Mutating a minibinder against a bacterial RNA-binding S4 domain-containing protein

The target is a bacterial RNA-binding S4 domain-containing protein.

Target sequence: MPSSENETPPAQADRIDKWLWAVRVFKTRGLAADACRSGWVRVDEHAVKPAREVRAGEGVTVRQGLVTRTLRVVAIPRSRVGAKLVPEYCEELTPPGEFEQAREHRVQQVLARAPGAGRPTKRDRRALDRFLGRE

Starting binder: SYFELYMELQLDPEFDEKIRLYAKYGNEEAFNYMIRNYGLTPEEVRALAAIEAVYAPEAEAEEAEQ

Here is the predicted structure of the unmutated complex.
């Protein structure tokens, strides 16, 4: 049983920009804050400011290009956690098809711009299949 | 926008590695890789690298603090 009986109680809330960074959604707090300012982070279906506090149980959506991630706040860490610990603080609810659809769109854009566009080579087809998870 | 494209491509760890190598070291192999494998123009790669350079020092400082 992890101990939290020391000096202060665990954090009950934190700024959403810090939380997003702490659970490794964004690699820096500045990037997380800028995503909020761009309207790509939503709570209760509303874009939020970087300083908006979040608590355990709240749902957060984050738009990262063509992917809209759906997350639930499980807990508020004191600082940025290692990747193995992220599930203790953040639940990934994003349907897996969301990630796959964005990858398919990106692959189509790559094929449209590659040398010999419009006639992919066998190597390009193999890369497309691997990128799409078809082996 | 280039910022939106940057955010989308950051979901791919291989892109994150290549953009970091190019932005930090001018690695031409990473530059050419991104053009070829992500369908980016040289202008797009340079714009993404400029964005990467804005956040990279903060990322390195934050990792050192962990």
């Amino acid at each position: 049983m992890p101990s939290s009986e020391n000096e202060t109680p665990p954090a009950q809330a934190d700024r959403i920009d810090k939380w997003l960074w702490a659970v490794r959604v964004f690699k820096t707090r500045g990037l997380a804050a800028d995503a909020c300012r761009s309207g790509w982070v939503r709570v209760d279906e509303h874009a939020v400011k970087p300083a908006r506090e979040v608590r355990a149980g709240e749902g957060v959506t984050v738009r990262q290009g063509l992917v809209t991630r759906t997350l639930r706040v499980v807990a508020i860490p004191r600082s940025r956690v290692g990747a193995k610990l992220v599930p203790e603080y953040c639940e990934e609810l994003t349907p897996p098809g969301e990630f796959e659809q964005a990858r398919e769109h990106r692959v189509q854009q790559v094929l449209a711009r590659a040398p010999g566009a419009g006639r992919p080579t066998k190597r390009d087809r193999r890369a497309l299949d691997r990128f799409l998870g078809r082996e | 926008s280039y910022f939106e494209l940057y955010m989308e491509l950051q979901l791919d760890p291989e892109f994150d590695e290549k953009i970091r190598l190019y932005a930090k070291y001018g690695n031409e192999e990473a530059f050419n890789y991104m053009i070829r494998n992500y369908g980016l123009t040289p202008e797009e790669v340079r714009a993404l690298a400029a964005i990467e350079a804005v956040y990279a020092p903060e990322a390195e400082a934050e990792e050192a603090e962990q």

All structures and binding effects here are computed predictions, and however plausible, none has been measured.

The first variant is Y6D+L9Y+D12L, with the starting binder as the reference. Binder Y6 hydrogen-bonds to target K27 and rests on L31, while binder L9 and D12 only graze target R106 and F131, respectively. Predicted affinity falls sharply. No reliable binding pose emerges, so the new contacts are unknown. Losing the tyrosine ring is a plausible cause, but the three mutations cannot be separated.

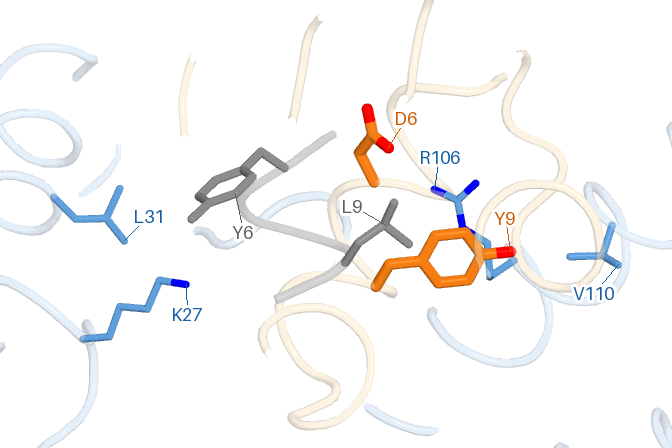
L9Y and Y6D laid onto the reference pose near target K27, L31, R106 and V110, with old side chains in gray, new ones in orange and target residues in blue. The close-ups each come from a single predicted structure, whose polar contacts are dashed; the text follows the consensus of the predictions, so the two can differ.

In E8M+L40G+E52N, two binder acids change. E8 lies against target G65 and L66 and forms a salt bridge with R106, and E52 pairs with target K27. Binder L40, in a loop, brushes target R113. The combination is predicted to destabilize the complex severely, and the model cannot place the binder with confidence. Removing two charge pairs with a basic surface probably hurts, and glycine may also loosen the loop.

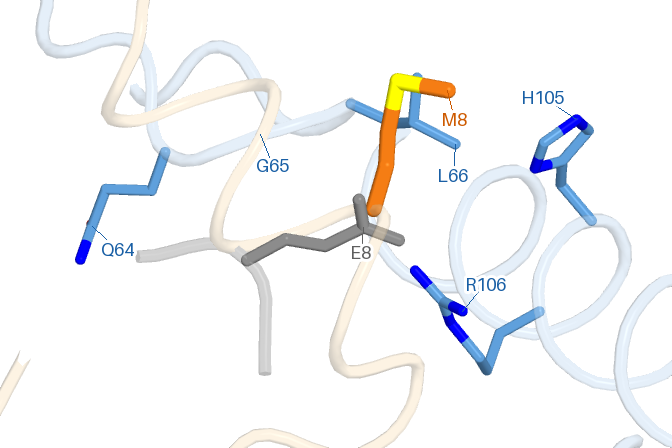
E8M laid onto the reference pose, with target Q64, G65, L66, H105 and R106.

Y6R alone replaces the binder tyrosine that touches target K27 and L31. Predicted affinity falls steeply, again without a dependable pose. Arginine would bring a positive charge close to K27. Since the variant with aspartate here also fares badly, the shared problem may be the loss of an uncharged ring covering L31.

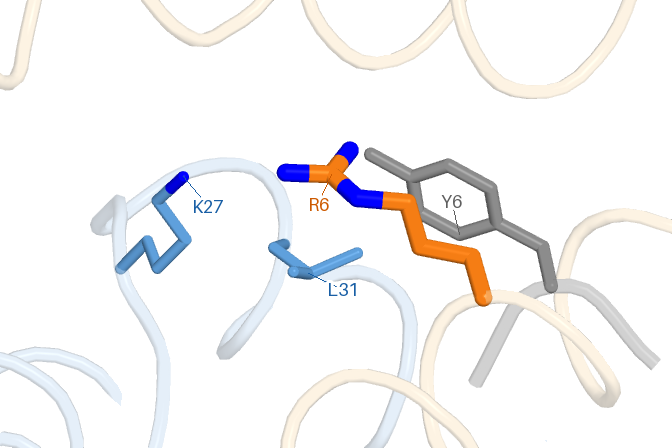
Y6R beside target K27 and L31.

E58L changes a glutamate in binder helix 4 that sits against target T28 and hydrogen-bonds to the backbone of G30. The mutation is predicted to destabilize the complex. L58 makes no lasting contact with the target. A backbone NH needs an acceptor, which glutamate can supply and leucine cannot, and this likely explains the loss. The starting binder remains the reference.

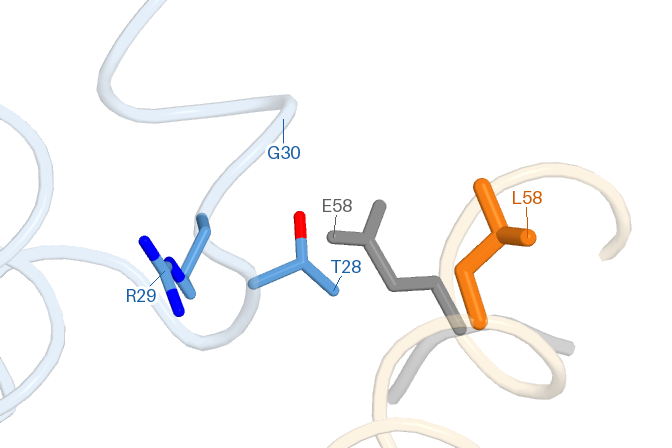
E58L with target T28, R29 and G30.

One helical turn earlier, Y55L replaces a binder ring that lies over target G30 and L31 and hydrogen-bonds to D34. Predicted affinity falls by a wide margin. The binder shifts, leaving L55 against target L31 and L132 with no bond to D34. Binder E8 gains a hydrogen bond to the target L66 backbone but leaves G65, while binder Y6 and M7 lose target L31 and A35, respectively. The cost may owe as much to this disturbance of helix 1 as to the missing hydroxyl.

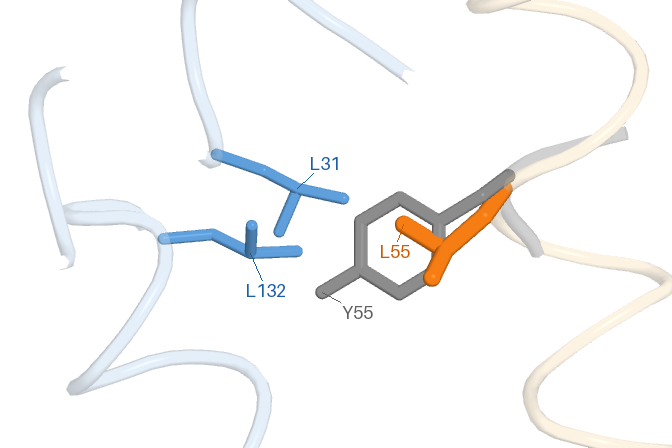
Y55L, with the old binder laid onto the new pose, beside target L31 and L132.

E58K reverses the charge of the binder glutamate that meets target T28 and the G30 backbone. This is predicted to destabilize the complex strongly. K58 finds no steady partner and the pose moves, so that binder Y55 presses against target D34 and binder E62 loses its hold on target W21. Like leucine, lysine cannot accept the backbone hydrogen bond, and its charge probably suits the neighborhood of target K27 and R29 even less.

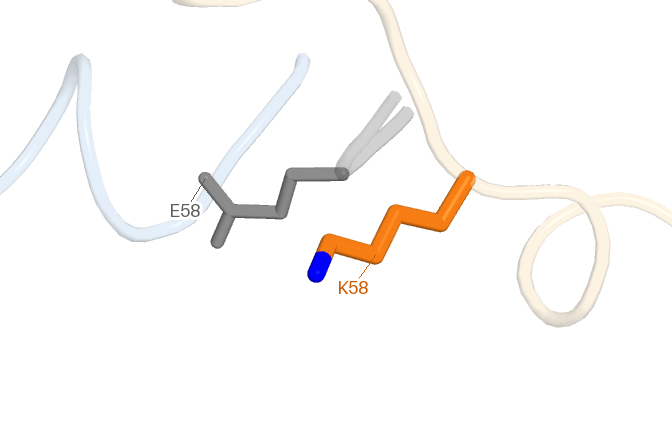
E58K, with the old binder laid onto the new pose and no target residue near enough to draw.

Next is A59Q, at a binder alanine that scarcely reaches target K27 and T28. Predicted affinity rises, and this variant becomes the reference. Q59 now lies against K27. The longer, neutral side chain may fill a small gap beside the lysine, at least in this version of the binder.

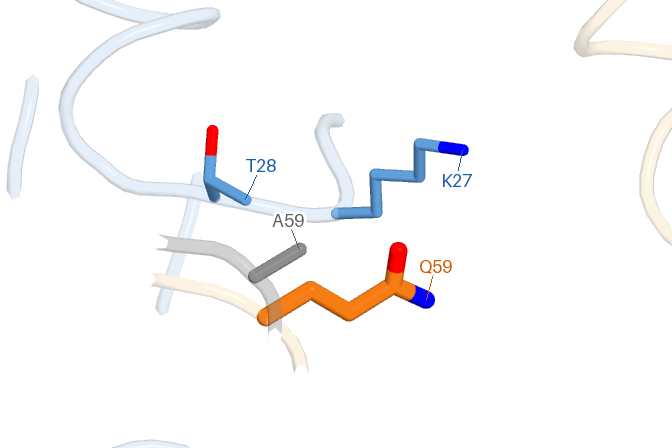
A59Q with target K27 and T28.

E8D+Q10N+E62I alters three binder residues. In the reference, E8 contacts target G65 and L66 and pairs with R106, Q10 hydrogen-bonds to target K27, and E62 rests on target W21. There is a large fall in predicted affinity. In a shifted pose, N10 keeps the K27 bond, I62 still touches W21, and binder M7 reaches target Q64. D8 bonds to the L66 backbone but loses R106, perhaps because aspartate is too short. That loss and the missing acid at 62 are both possible causes.

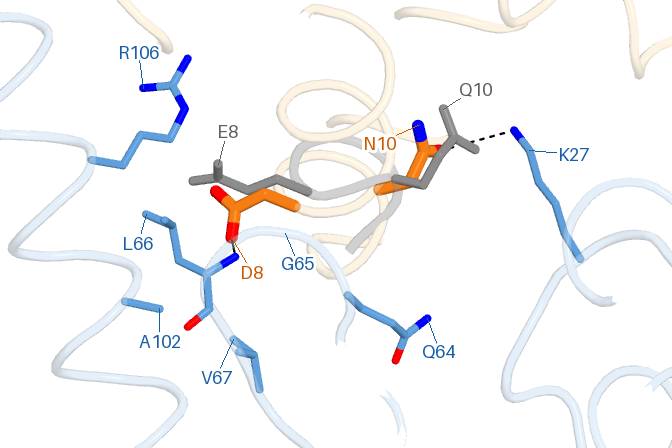
E8D and Q10N with target K27, Q64, G65, L66, V67, A102 and R106.

E62V changes only the binder glutamate resting on target W21. It is predicted to destabilize the complex greatly. V62 still touches W21, so the contacts do not explain the result. An acid may be favored near target R29 and R80, and beta-branched valine, like isoleucine, is a poorer helix former.

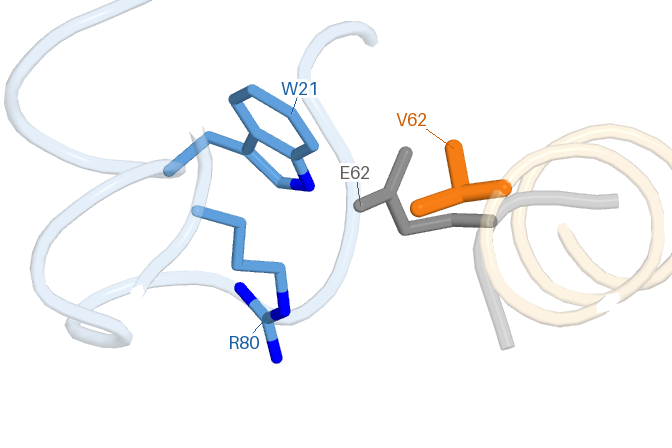
E62V with target W21 and R80.

F3M+M7L+P57A reworks the binder's hydrophobic face and replaces a proline. F3 touches target L31, D34 and W40, M7 sits among target F26, L31, A35 and W40, and P57 has no consistent target contact. The set is predicted to stabilize the complex, and all three mutations join A59Q in the reference.

The pose adjusts. M3 keeps only W40, while L7 contacts F26, L31, W40 and Q64 and bonds to Q64 through its own backbone. Binder E8 gains a hydrogen bond to the target L66 backbone, and binder Y38 now rests on target R106 and bonds to it through the Y38 backbone. A57 stays clear of the target. Helix 1 may seat better, and removing proline may steady helix 4, but no single mutation can be credited.

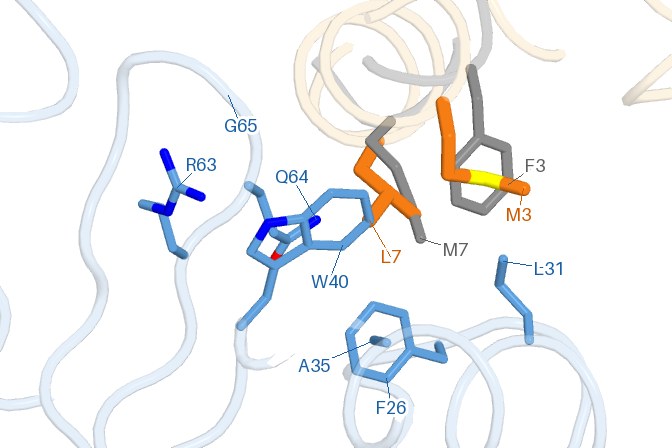
M7L and F3M with target F26, L31, A35, W40, R63, Q64 and G65.

Y55V+Q59H+E62D runs along binder helix 4. Y55 touches target L31 and bonds to D34, and Q59 leans on target K27. E62 now contacts target W21 and T28 and hydrogen-bonds to W21 and the R29 backbone. Predicted affinity is about unchanged, so the reference stays.

V55 touches K27 and L31, H59 bonds to the K27 backbone, and D62 keeps the R29 bond. Binder M3, T41 and Q66 pick up target L31, R113 and W21, respectively. Against that, the bonds from binder L7 to target Q64, E8 to R106 and E58 to G30 disappear. Gains and losses seem to cancel, and in this combination tyrosine at 55 is dispensable.

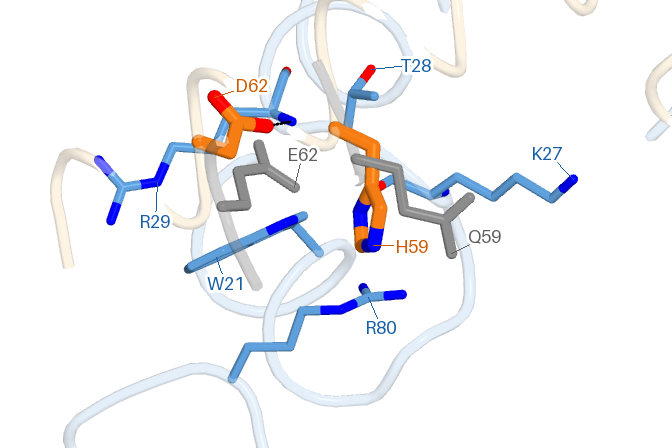
E62D and Q59H, with the old binder laid onto the new pose, beside target W21, K27, T28, R29 and R80.

L7M+L11I+E58D makes three conservative swaps. Binder L7 contacts target F26, L31, W40 and Q64, binder L11 lies on target Q64, V67 and R69, and binder E58 bonds to target T28 and the G30 backbone. Together they are predicted to destabilize the complex. M7 keeps the leucine's contacts and adds A35, I11 trades R69 for F99, and D58 hardly reaches G30. Binder L9 and Y38 also leave target R106, and binder Q59 leaves K27. The effects are entangled, but the result fits the idea that position 58 needs glutamate's length as well as its charge.

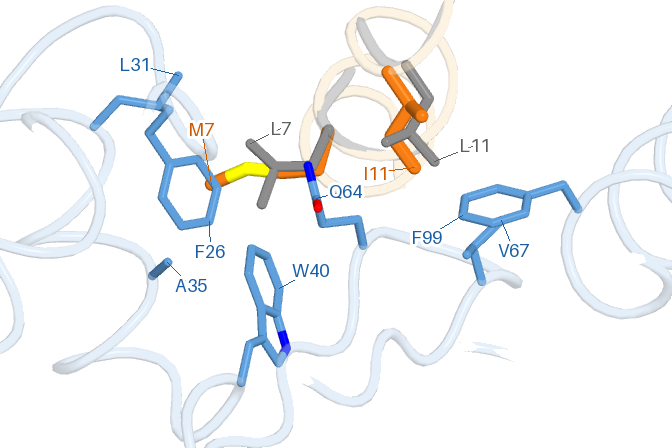
L7M and L11I with target F26, L31, A35, W40, Q64, V67 and F99.

L5M exchanges a binder leucine that only skims target R106. Predicted affinity holds level, and the mutation is not kept. M5 has no persistent target contact, and binder Q59 slips off target K27. Neither contact appears to contribute much.

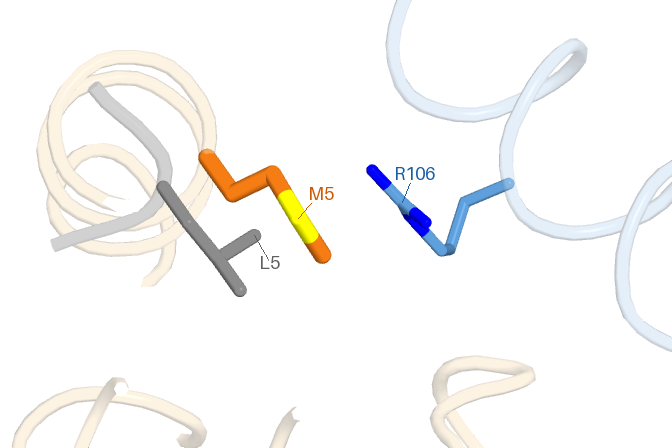
L5M beside target R106.

In E4R+L7F+L40V, binder E4 starts out against target W40, salt-bridged to R63. Binder L7 occupies the patch of target F26, L31, W40 and Q64, and binder L40 lightly touches target R106 and R113. Predicted affinity falls heavily. R4 stays on W40 but brings its positive charge close to R63. F7 adds A35 and loses Q64, and V40 just grazes R113. Binder M3 comes away from target W40, and binder E8 from L66. Charge repulsion and a ring too bulky for the patch are both plausible reasons.

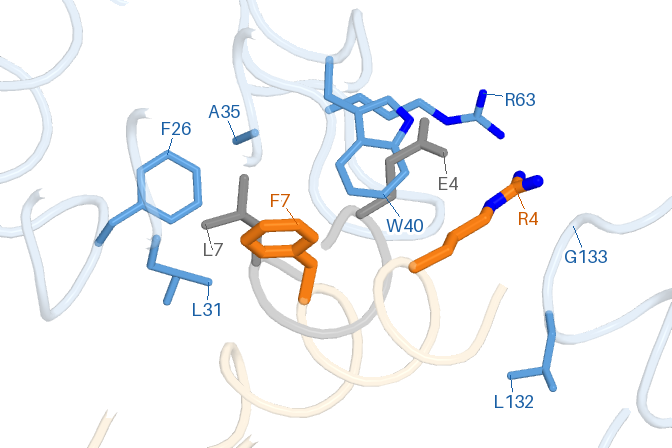
L7F and E4R with target F26, L31, A35, W40, R63, L132 and G133.

Q59A restores the original alanine in place of the binder glutamine leaning on target K27. The predicted stability of the complex is essentially the same, so the reference retains Q59. A59 again makes only glancing contact with target K27 and T28. The glutamine's earlier advantage apparently depends on context and has faded since F3M+M7L+P57A.

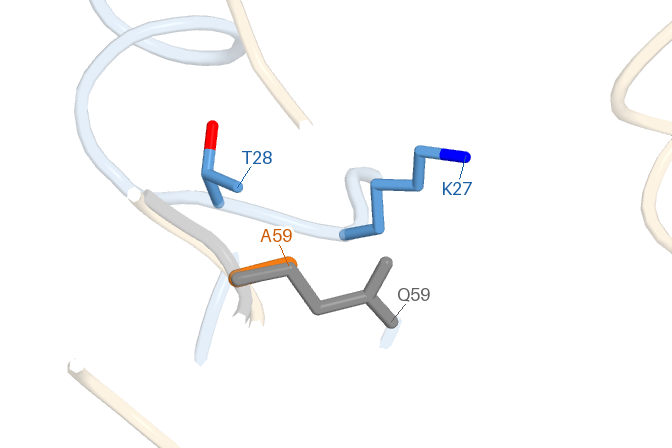
Q59A with target K27 and T28.

L11Y enlarges the binder residue lying on target Q64, V67 and R69. The change is predicted to destabilize the complex substantially. Y11 loses all three partners and touches target F99 instead. The hydrogen bonds from binder L7 to target Q64, E8 to L66 and Q10 to K27 also go. The ring probably does not fit the leucine's site and disturbs this stretch of helix 1.

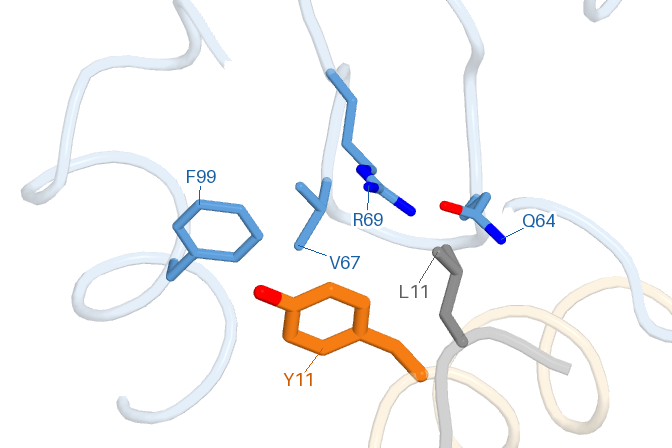
L11Y with target Q64, V67, R69 and F99.

A56G removes a methyl group in binder helix 4, at a position with no regular target contact. Predicted affinity rises, and the variant becomes the reference. G56 makes no steady contact either, and binder Y6 loses its hydrogen bond to target K27, so the contacts do not account for the gain. Glycine usually weakens a helix, though here it might allow a small adjustment in packing.

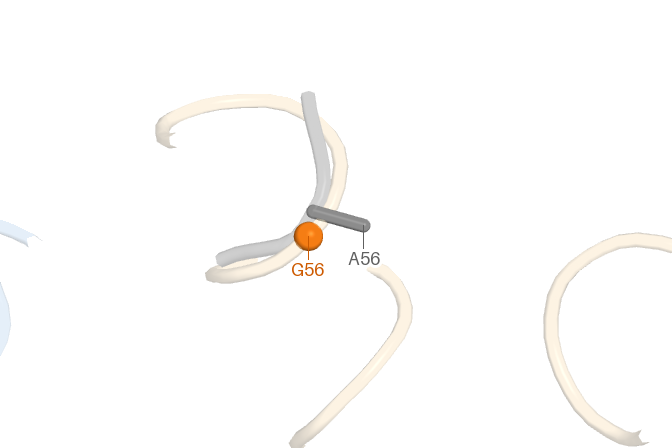
A56G, with no target residue close enough to be shown.

The best design is this last reference, F3M+M7L+A56G+P57A+A59Q. Its interface is modelled with confidence, and its predicted affinity is far above that of the starting binder.

Final binder: SYMELYLELQLDPEFDEKIRLYAKYGNEEAFNYMIRNYGLTPEEVRALAAIEAVYGAEQEAEEAEQ

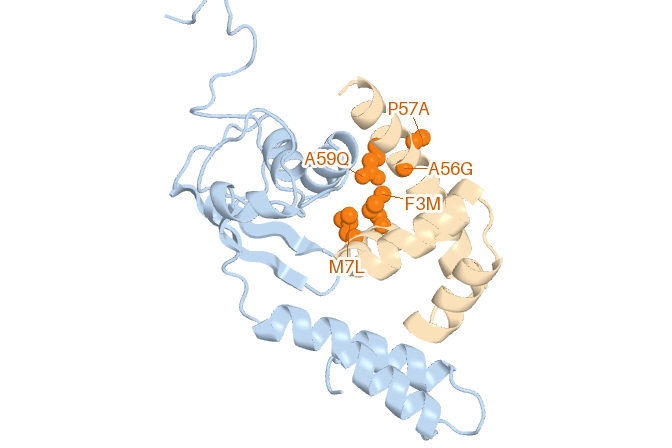
The final complex, with the target in pale blue, the binder in pale orange and the side chains that differ from the start as orange spheres.

For this target, the predictions favor a binder whose first helix lays medium-sized hydrophobic side chains across target F26, L31, W40, Q64 and V67. Binder M3, L7 and L11 do this, with the Y6 ring covering target L31. They disfavor a charge at 6, tyrosine at 11 and, less certainly, phenylalanine at 7.

Around that patch, the predictions favor acids facing the target's basic residues: binder E4 at target R63, E8 at R106, and D16 and E52 at K27, which also bonds to binder Q10. These assignments rest on modelled contacts and combined mutations. Single mutations speak more directly for binder E58 and E62, which bond to the target's T28 to G30 stretch and to W21. Glutamate is preferred at 58, aspartate may serve at 62, and hydrophobic residues at either position, or lysine at 58, are best avoided.

Binder Y55, on target L31 and D34, is the safer choice at its position, although valine is tolerated alongside other changes. Positions 5 and 59 look permissive, and the final design's glycine at 56 and alanine at 57 lie away from direct contact. Above all, the predictions favor keeping the hydrophobic center snug and keeping positive charge away from the target's lysine and arginines.